Reading a minibinder's interface with a DjlA domain

The surface this binder covers is made of helices and nearby loops, with charged side chains lying among aromatic and aliphatic ones. It belongs to the target, a co-chaperone DjlA N-terminal domain-containing protein from Alphaproteobacteria.

Target sequence: MAEMRREVIEAAIASGLKVAFADGVLQAHEQERLLARMRHEIDGDIVSQGILTRILGEYLELYRTNRDAAHARAEKAMDMSFQPKEAEQIIRLCIAVGYSKKVMSYVERQACRQITERLGVKPEDYDL

Starting binder, 63 residues: SKEYIKKVVDEILKDPSEEVISEIVKEGVKDGNVESLYDAADILWEYNPKIYTKIEQFVAEYS

Computed backbone of the complex, before any changes:
């Protein structure tokens, strides 16, 4: 199984945070779920784990201090071409983040659907 | 463990009903096997992505 590329790691973080911030505020359990799920998906060496931690930290600081800059960085990261398996990794993370509580909210579901459609996949295939 | 993951995958593929998935996930969460449930969900994604979504939903519900 190929390791997750840096570009895919950032796109997954950007997409997952878009879902997490869909309600306007990132709660601690959503951040913990995102990090735990990303670490599980990467299943990589210490360099890949360092990249994940650094990029996530940069995004969280941007969301705290300059939300427009966070959005702009996220749009750039998501505006790349991804292989089908890479798109699946991103979509799986978004679903996991959306279910960080018992029920995915309408707003979080719409964010997941929009990301899935952007990646060229039908949300209905994932019960979104 | 690999044996647990295989058992979960095999049982769900045998009967992928919501009731079966819910029962398996509930037991797994209770027993502290959440990471193995994620592994099983990743495997089951290749068969039917809707199963992955249900596992994630039930992990959240029973956690």
């Amino acid at each position: 199984m190929a390791e997750m590329r840096r570009e895919v790691i950032e796109a997954a973080i950007a997409s997952g945070l878009k879902v997490a911030f869909a309600d306007g505020v990132l709660q601690a359990h959503e951040q913990e779920r995102l990090l735990a799920r990303m670490r599980h998906e990467i299943d990589g060496d210490i360099v890949s784990q360092g990249i994940l931690t650094r990029i996530l930290g940069e995004y969280l600081e941007l969301y705290r201090t300059n939300r427009d800059a966070a959005h702009a960085r996220a749009e750039k990261a998501m505006d790349m071409s991804f292989q089908p398996k890479e798109a699946e990794q991103i979509i799986r993370l978004c679903i996991a983040v959306g279910y960080s509580k018992k029920v995915m909210s309408y707003v979080e579901r719409q964010a997941c659907r929009q990301i899935t459609e952007r990646l060229g996949v039908k949300p209905e295939d994932y019960d979104l | 463990s690999k044996e647990y993951i295989k058992k979960v995958v095999d049982e769900i593929l045998k009967d992928p009903s919501e009731e079966v998935i819910s029962e398996i996930v509930k037991e797994g969460v209770k027993d502290g096997n959440v990471e193995s449930l994620y592994d099983a969900a990743d495997i089951l994604w290749e068969y039917n992505p809707k199963i992955y979504t249900k596992i994630e939903q039930f992990v959240a519900e029973y956690s």

All structures and outcomes here are computed, with each design judged at its predicted interface, and nothing is measured. Every trial mutates the binder and is compared with the running best. At first that is the starting design, which the prediction cannot place reliably on the target.

Q: What do D39→Y and D42→Q, both in the binder's third helix, do in trial 1?

A: Predicted affinity decreases. Two acidic side chains give way to an aromatic ring and a neutral amide, but neither design docks convincingly, so contacts cannot explain the drop.

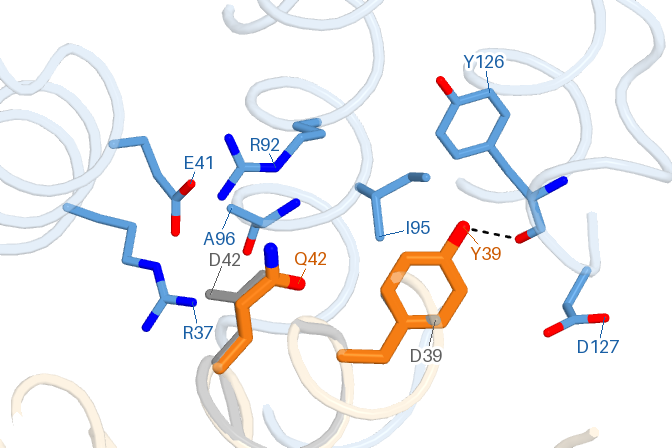
D39→Y and D42→Q near target R37, E41 and R92, with the old binder laid onto the new pose, old side chains gray, new ones orange and target residues blue. In every panel, a dashed line is a polar contact in that particular model; the text follows the consensus of the predictions, so the two can differ.

Q: Trial 2 makes E35→N in the same helix. How does it fare?

A: Predicted binding is about the same. The shorter, uncharged side chain leaves the binder's placement as uncertain as before, and the start remains the running best.

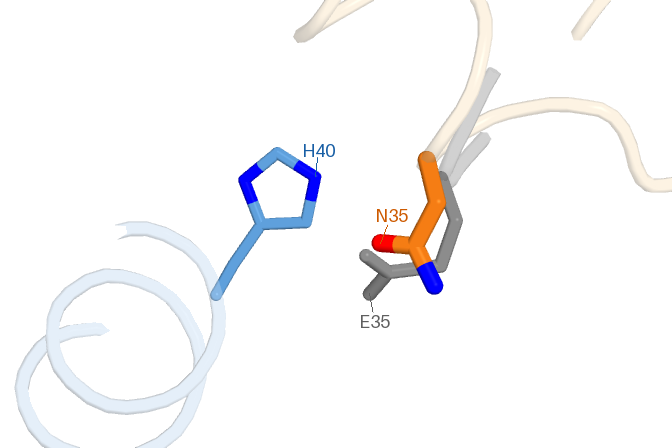
E35→N with target H40.

Q: What follows from Y38→R, also in the third helix, in trial 3?

A: The modelled interaction hardly changes. A ring becomes a flexible, positive side chain, but without a dependable pose this says little about what the position needs.

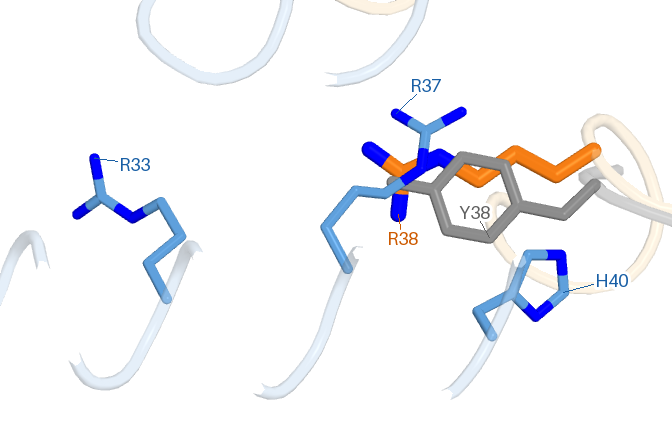
Y38→R with target R33, R37 and H40.

Q: Trial 4 pairs Y38→L with Y52→R in the fourth helix. What happens?

A: The pair comes out behind in the prediction. Two aromatic rings go at once and the docking stays unresolved, so neither mutation can be singled out.

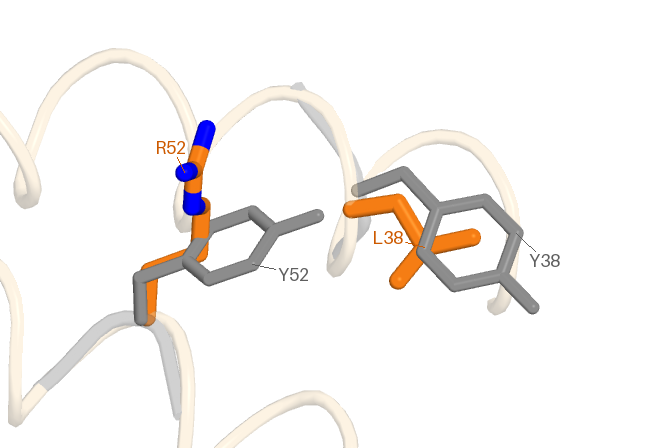
Y38→L and Y52→R, with the old binder laid onto the new pose and no target residue close enough to draw.

Q: How does D42→L perform in trial 5?

A: Predicted affinity falls. A hydrophobic side chain replaces an acid in the third helix, but there is still no trustworthy interface from which to read a reason. The start stays in place.

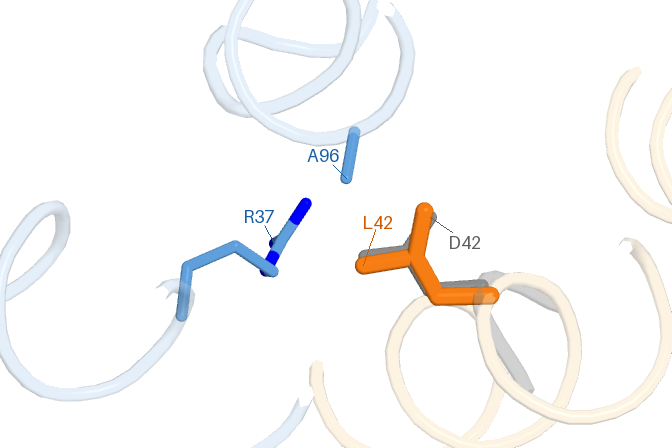
D42→L with target R37 and A96, the old binder laid onto the new pose.

Q: Trial 6 changes neighbours in the fourth helix, E56→V and Q57→K. What is the result?

A: Predicted binding is stronger, and both mutations are carried forward. The binder now takes a definite position, with V56 and K57 lying against target Y99. Valine's methyl groups and lysine's hydrocarbon stem plausibly suit that aromatic ring, though this trial cannot divide the credit.

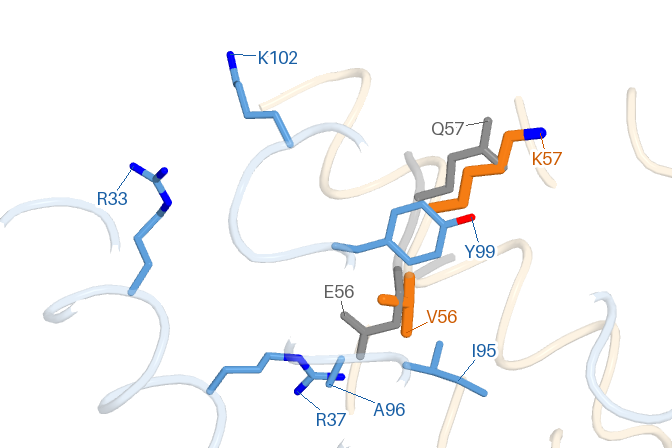
E56→V and Q57→K with target residues including I95, A96 and Y99.

Q: What about Y38→R together with K57→L in trial 7?

A: The modelled interaction gets much weaker, and the pose is no longer reliable. Binder Y38 had rested on target R37 and H40, and K57 on target Y99. An arginine at 38 would give up the ring and put positive charge beside target R37, a possible cause that this pair does not isolate.

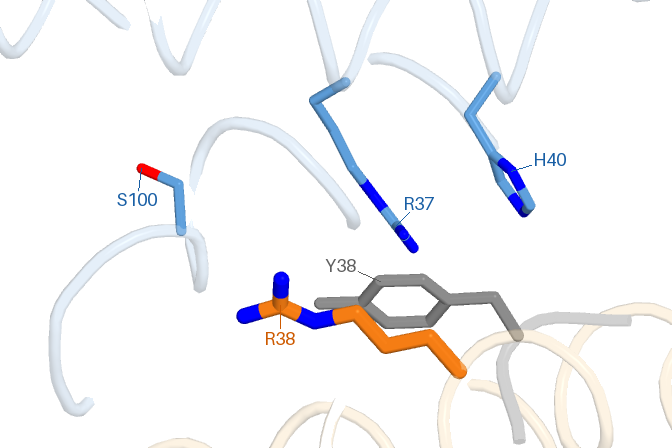
Y38→R with target R37, H40 and S100.

Q: Trial 8 tries V34→T and E46→D in the third helix. Where does that lead?

A: Predicted affinity increases, and the pair joins the running best. Neither position touches the target consistently, before or after. Elsewhere, binder K50 gains contact with target Y126, so the effect may be indirect, but the contacts do not show how it arises.

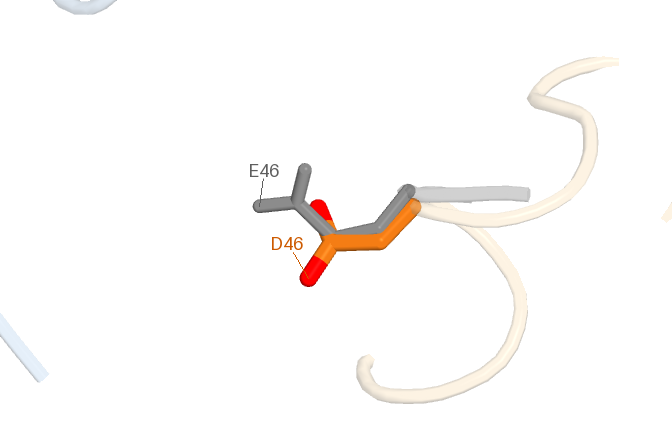
E46→D, with no target residue near enough to draw.

Q: What do K50→H and K57→M, both in the fourth helix, bring in trial 9?

A: This design comes out far behind in the prediction and loses its settled placement. Binder K50 had lain along target D125, Y126 and D127, while K57 met target Y99. A long, positive lysine may suit that acidic stretch better than a short, mostly neutral histidine, although the methionine could also contribute.

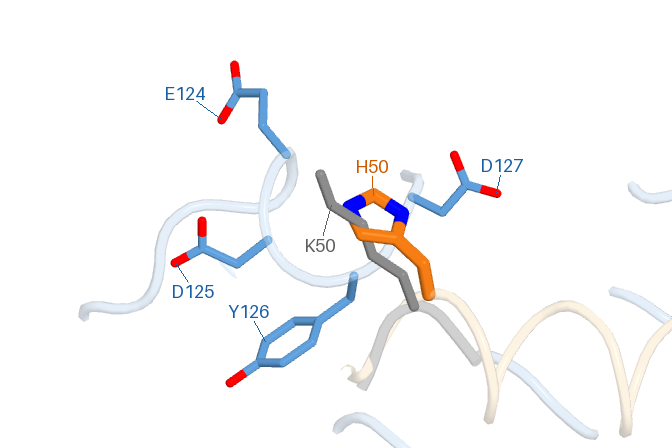
K50→H with target E124, D125, Y126 and D127.

Q: Trial 10 alters the binder's C-terminal end with A60→M and S63→D. What is the effect?

A: Predicted affinity falls sharply, and the docking becomes uncertain. Binder A60 had sat against target Y99 and K102, and S63 made a hydrogen bond involving backbone with target K102. Methionine may be too large for the alanine's place, but the added acid at the terminus cannot be ruled out.

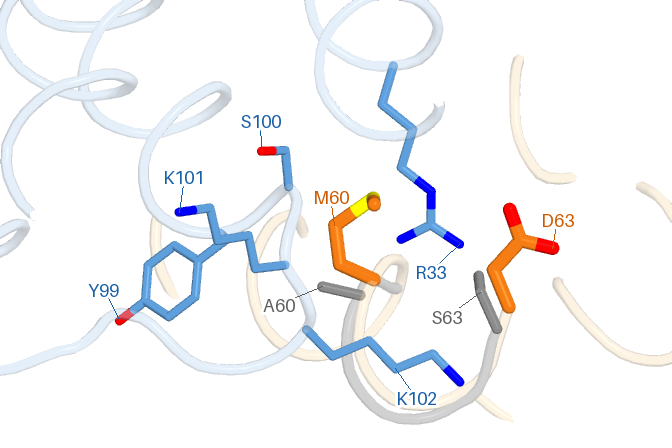
A60→M and S63→D with target residues including Y99, K101 and K102.

Q: How do D39→E and V56→E fare in trial 11?

A: Predicted binding is weaker. Binder D39 had only grazed target H40, and E39 makes no lasting contact. At 56, the restored glutamate trades target Y99 for a salt bridge with target R37 and contact with target I95 and A96. Binder Y52 gains a hydrogen bond to the backbone of target R92, while binder E35 and Y38 both lose target H40. The new salt bridge apparently does not make up for what the pair gives away.

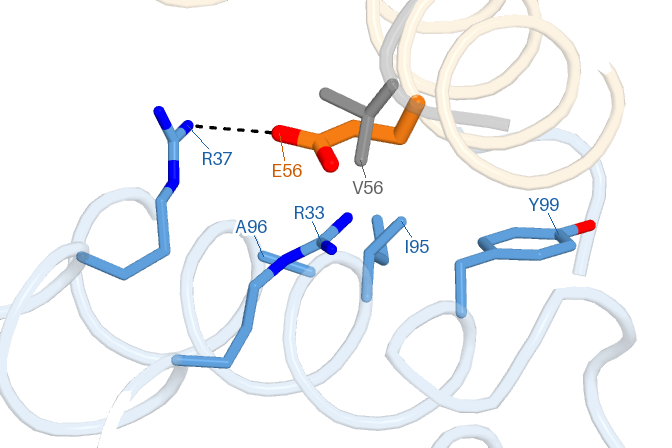
V56→E with target R33, R37, I95, A96 and Y99.

Q: Trial 12 combines K54→I and K57→Q in the fourth helix. What comes of it?

A: Predicted affinity decreases steeply, and the binder can no longer be placed with confidence. Its K54 had formed a salt bridge with target D127, which isoleucine cannot make, and its K57 had leaned on target Y99. The lost charge pair is a reasonable suspect.

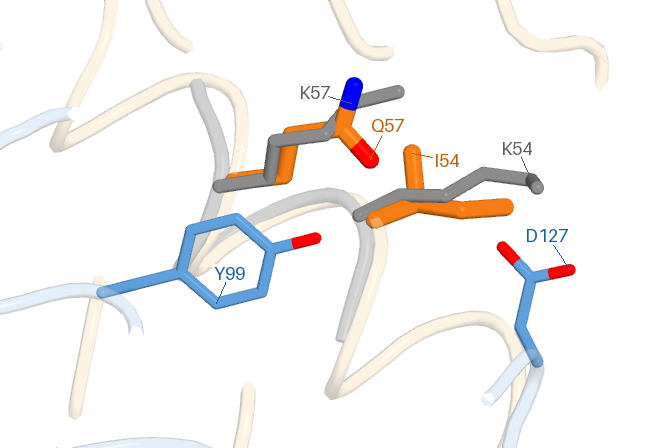
K54→I and K57→Q with target Y99 and D127.

Q: And K57→Q paired with D39→N, in trial 13?

A: Predicted affinity holds roughly level, so the running best stands. Binder N39 brushes target H40 as the aspartate did, and Q57 keeps the contact with target Y99. Since glutamine is tolerated here, K54→I is the likelier cause of the loss in trial 12.

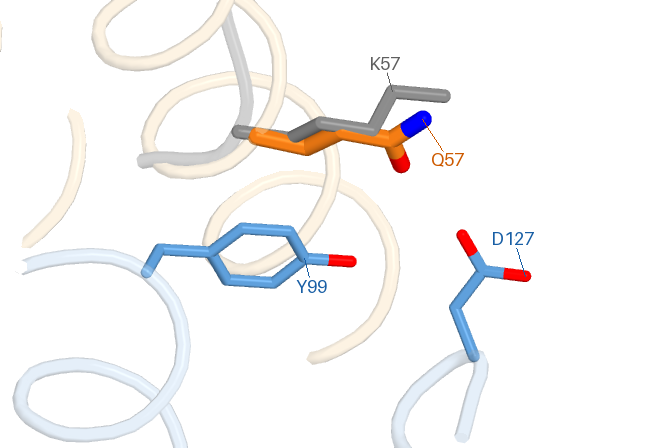
K57→Q with target Y99 and D127.

Q: Trial 14 makes D42→L on the current running best. What does the prediction give?

A: Predicted affinity rises greatly, and L42 is carried forward. Binder D42 had a hydrogen bond to target H40 and a salt bridge with target R92, but also sat close to the like charge of target E41. Leucine nestles against target H40 and R92, probably relieving that repulsion while supplying nonpolar contact.

The surroundings adjust too. Binder D39 gains a hydrogen bond to target H40 as binder E35 loses one. Binder Y52 reaches target E41, A60 reaches target V103, and S63 lets go of target K102. The same mutation came out behind in trial 5, so its value seems to depend on a binder that is already seated.

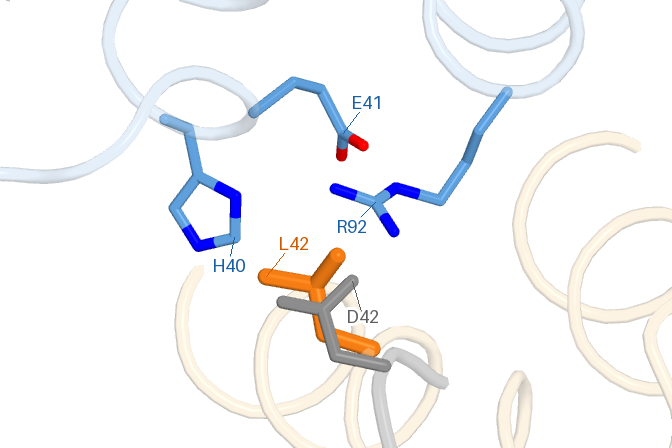
D42→L with target H40, E41 and R92.

Q: What does P49→L, early in the fourth helix, do in trial 15?

A: The modelled interaction gets far weaker, with no dependable pose left. Binder P49 had rested on target Y126. Proline rings often fit well against aromatic rings and are at home at the start of a helix, and leucine may lose both advantages.

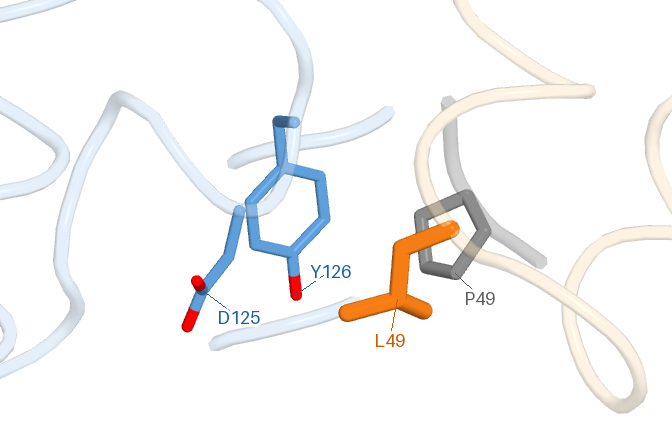
P49→L with target D125 and Y126.

Q: Trial 16 tests E35→R and K57→P. How does the design respond?

A: Predicted binding is much weaker, and the placement turns unreliable. Binder E35 had only skimmed target H40, while K57 lay on target Y99. Proline well inside a helix removes a backbone hydrogen bond and could distort this part of the interface, although the charge reversal at 35 may share the blame.

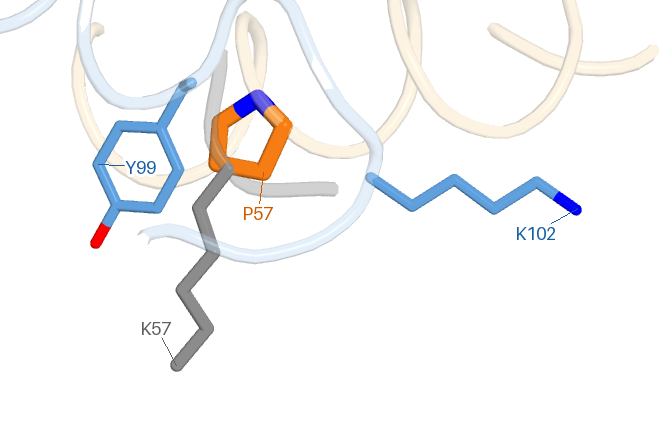
K57→P with target Y99 and K102.

Q: What happens with W45→Y in the third helix and K50→Y in the fourth, in trial 17?

A: Predicted affinity drops a long way, though the binder stays docked. Like the tryptophan, Y45 hydrogen-bonds to target E88 and lies against target E88, R92 and Y126, and it adds a hydrogen bond to that Y126. Binder Y50 keeps target D127 and makes a backbone-to-backbone bond with target D125, but lacks the lysine's packing along target D125 and Y126.

Binder Y52 swaps its hydrogen bond to target R37 for one to the backbone of target R92. Binder T53 gains packing on target Y126, and A60 leaves target V103. The smaller ring at 45, the missing charge at 50, or both may outweigh the new bonds.

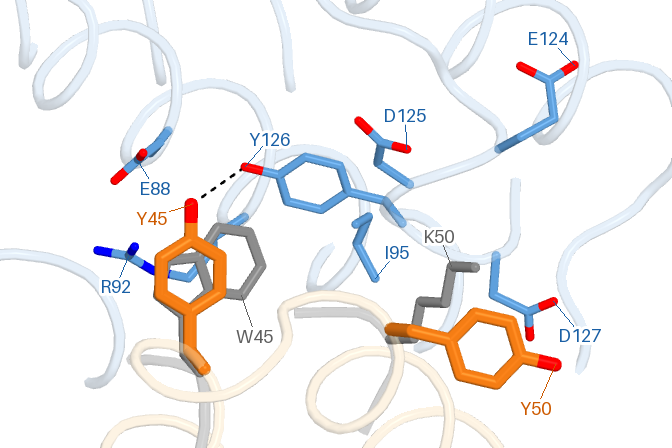
W45→Y and K50→Y with target residues including E88, R92, D125, Y126 and D127.

Q: Trial 18 makes the single mutation Y38→E. What is the outcome?

A: It comes out far behind in the prediction. The tyrosine had covered target R37 and H40, whereas glutamate touches only target R37, forming a salt bridge. Binder L42 also loses target H40 and A60 loses target V103, while S63 regains its bond to target K102. In the docked binder, a broad ring seems to serve better here than a complementary charge.

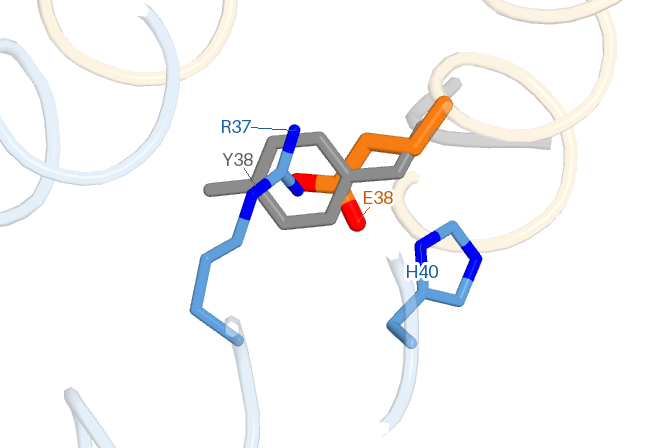
Y38→E with target R37 and H40.

Q: How does K57→L do alone, in trial 19?

A: The modelled interaction is essentially unchanged, and K57 stays. Leucine rests on target Y99 just as lysine does, suggesting that this contact needs no charge. That also points to Y38→R as the main problem in trial 7, although the background has changed since then.

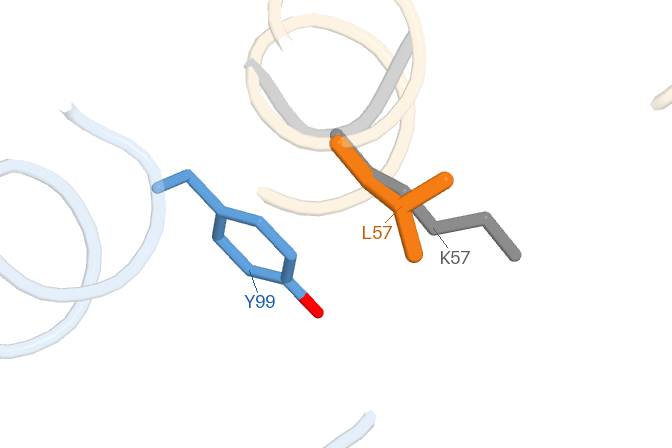
K57→L with target Y99.

The overall best is the design from trial 14, carrying V34→T, D42→L, E46→D, E56→V and Q57→K. Its predicted binding is far stronger than the start's, and its interface is modelled with confidence.

Final sequence: SKEYIKKVVDEILKDPSEEVISEIVKEGVKDGNTESLYDAALILWDYNPKIYTKIVKFVAEYS

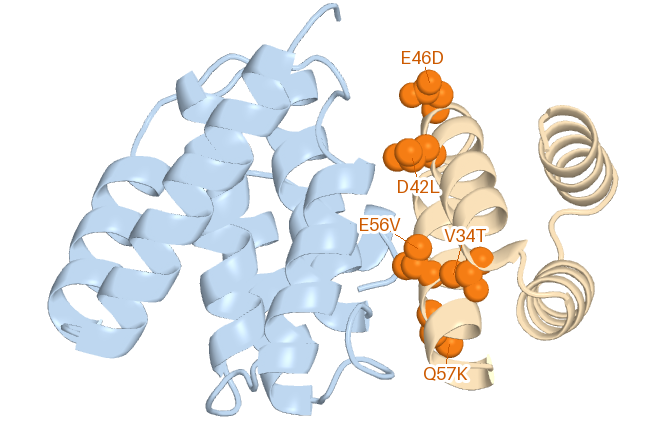
The whole final complex, with the target pale blue, the binder pale orange and side chains that differ from the start as orange spheres.

The predictions favor a binder that meets this target through its third and fourth helices. In the third, they favor an aromatic ring at 38 against target R37 and H40, and leucine at 42 against target H40 and R92, with D39 hydrogen-bonding to target H40. Binder W45 lies across target E88, R92 and Y126, though it is never changed alone.

In the fourth helix, they favor proline at 49 on target Y126 and, on evidence from paired mutations, lysines at 50 and 54 facing the acidic end of the target around D125 and D127. Binder Y52 hydrogen-bonds to target R37 and E41, and T53 to the backbone of target Y126, with both touching target I95. Around target Y99, the preference appears to be for a compact hydrophobic residue at 56 and a small one at 60, while 57 accepts lysine, glutamine or leucine. Binder A60 and E61 extend the interface to target V103.

Once the binder is docked, the predictions argue against a charged replacement for the ring at 38, an acid at 42 beside target E41, and leucine at 49. Less certainly, they disfavor losing the lysines at 50 and 54, glutamate at 56, proline at 57 and bulk at 60. Above all, they favor keeping well-fitted contacts over trading them for an extra salt bridge or hydrogen bond.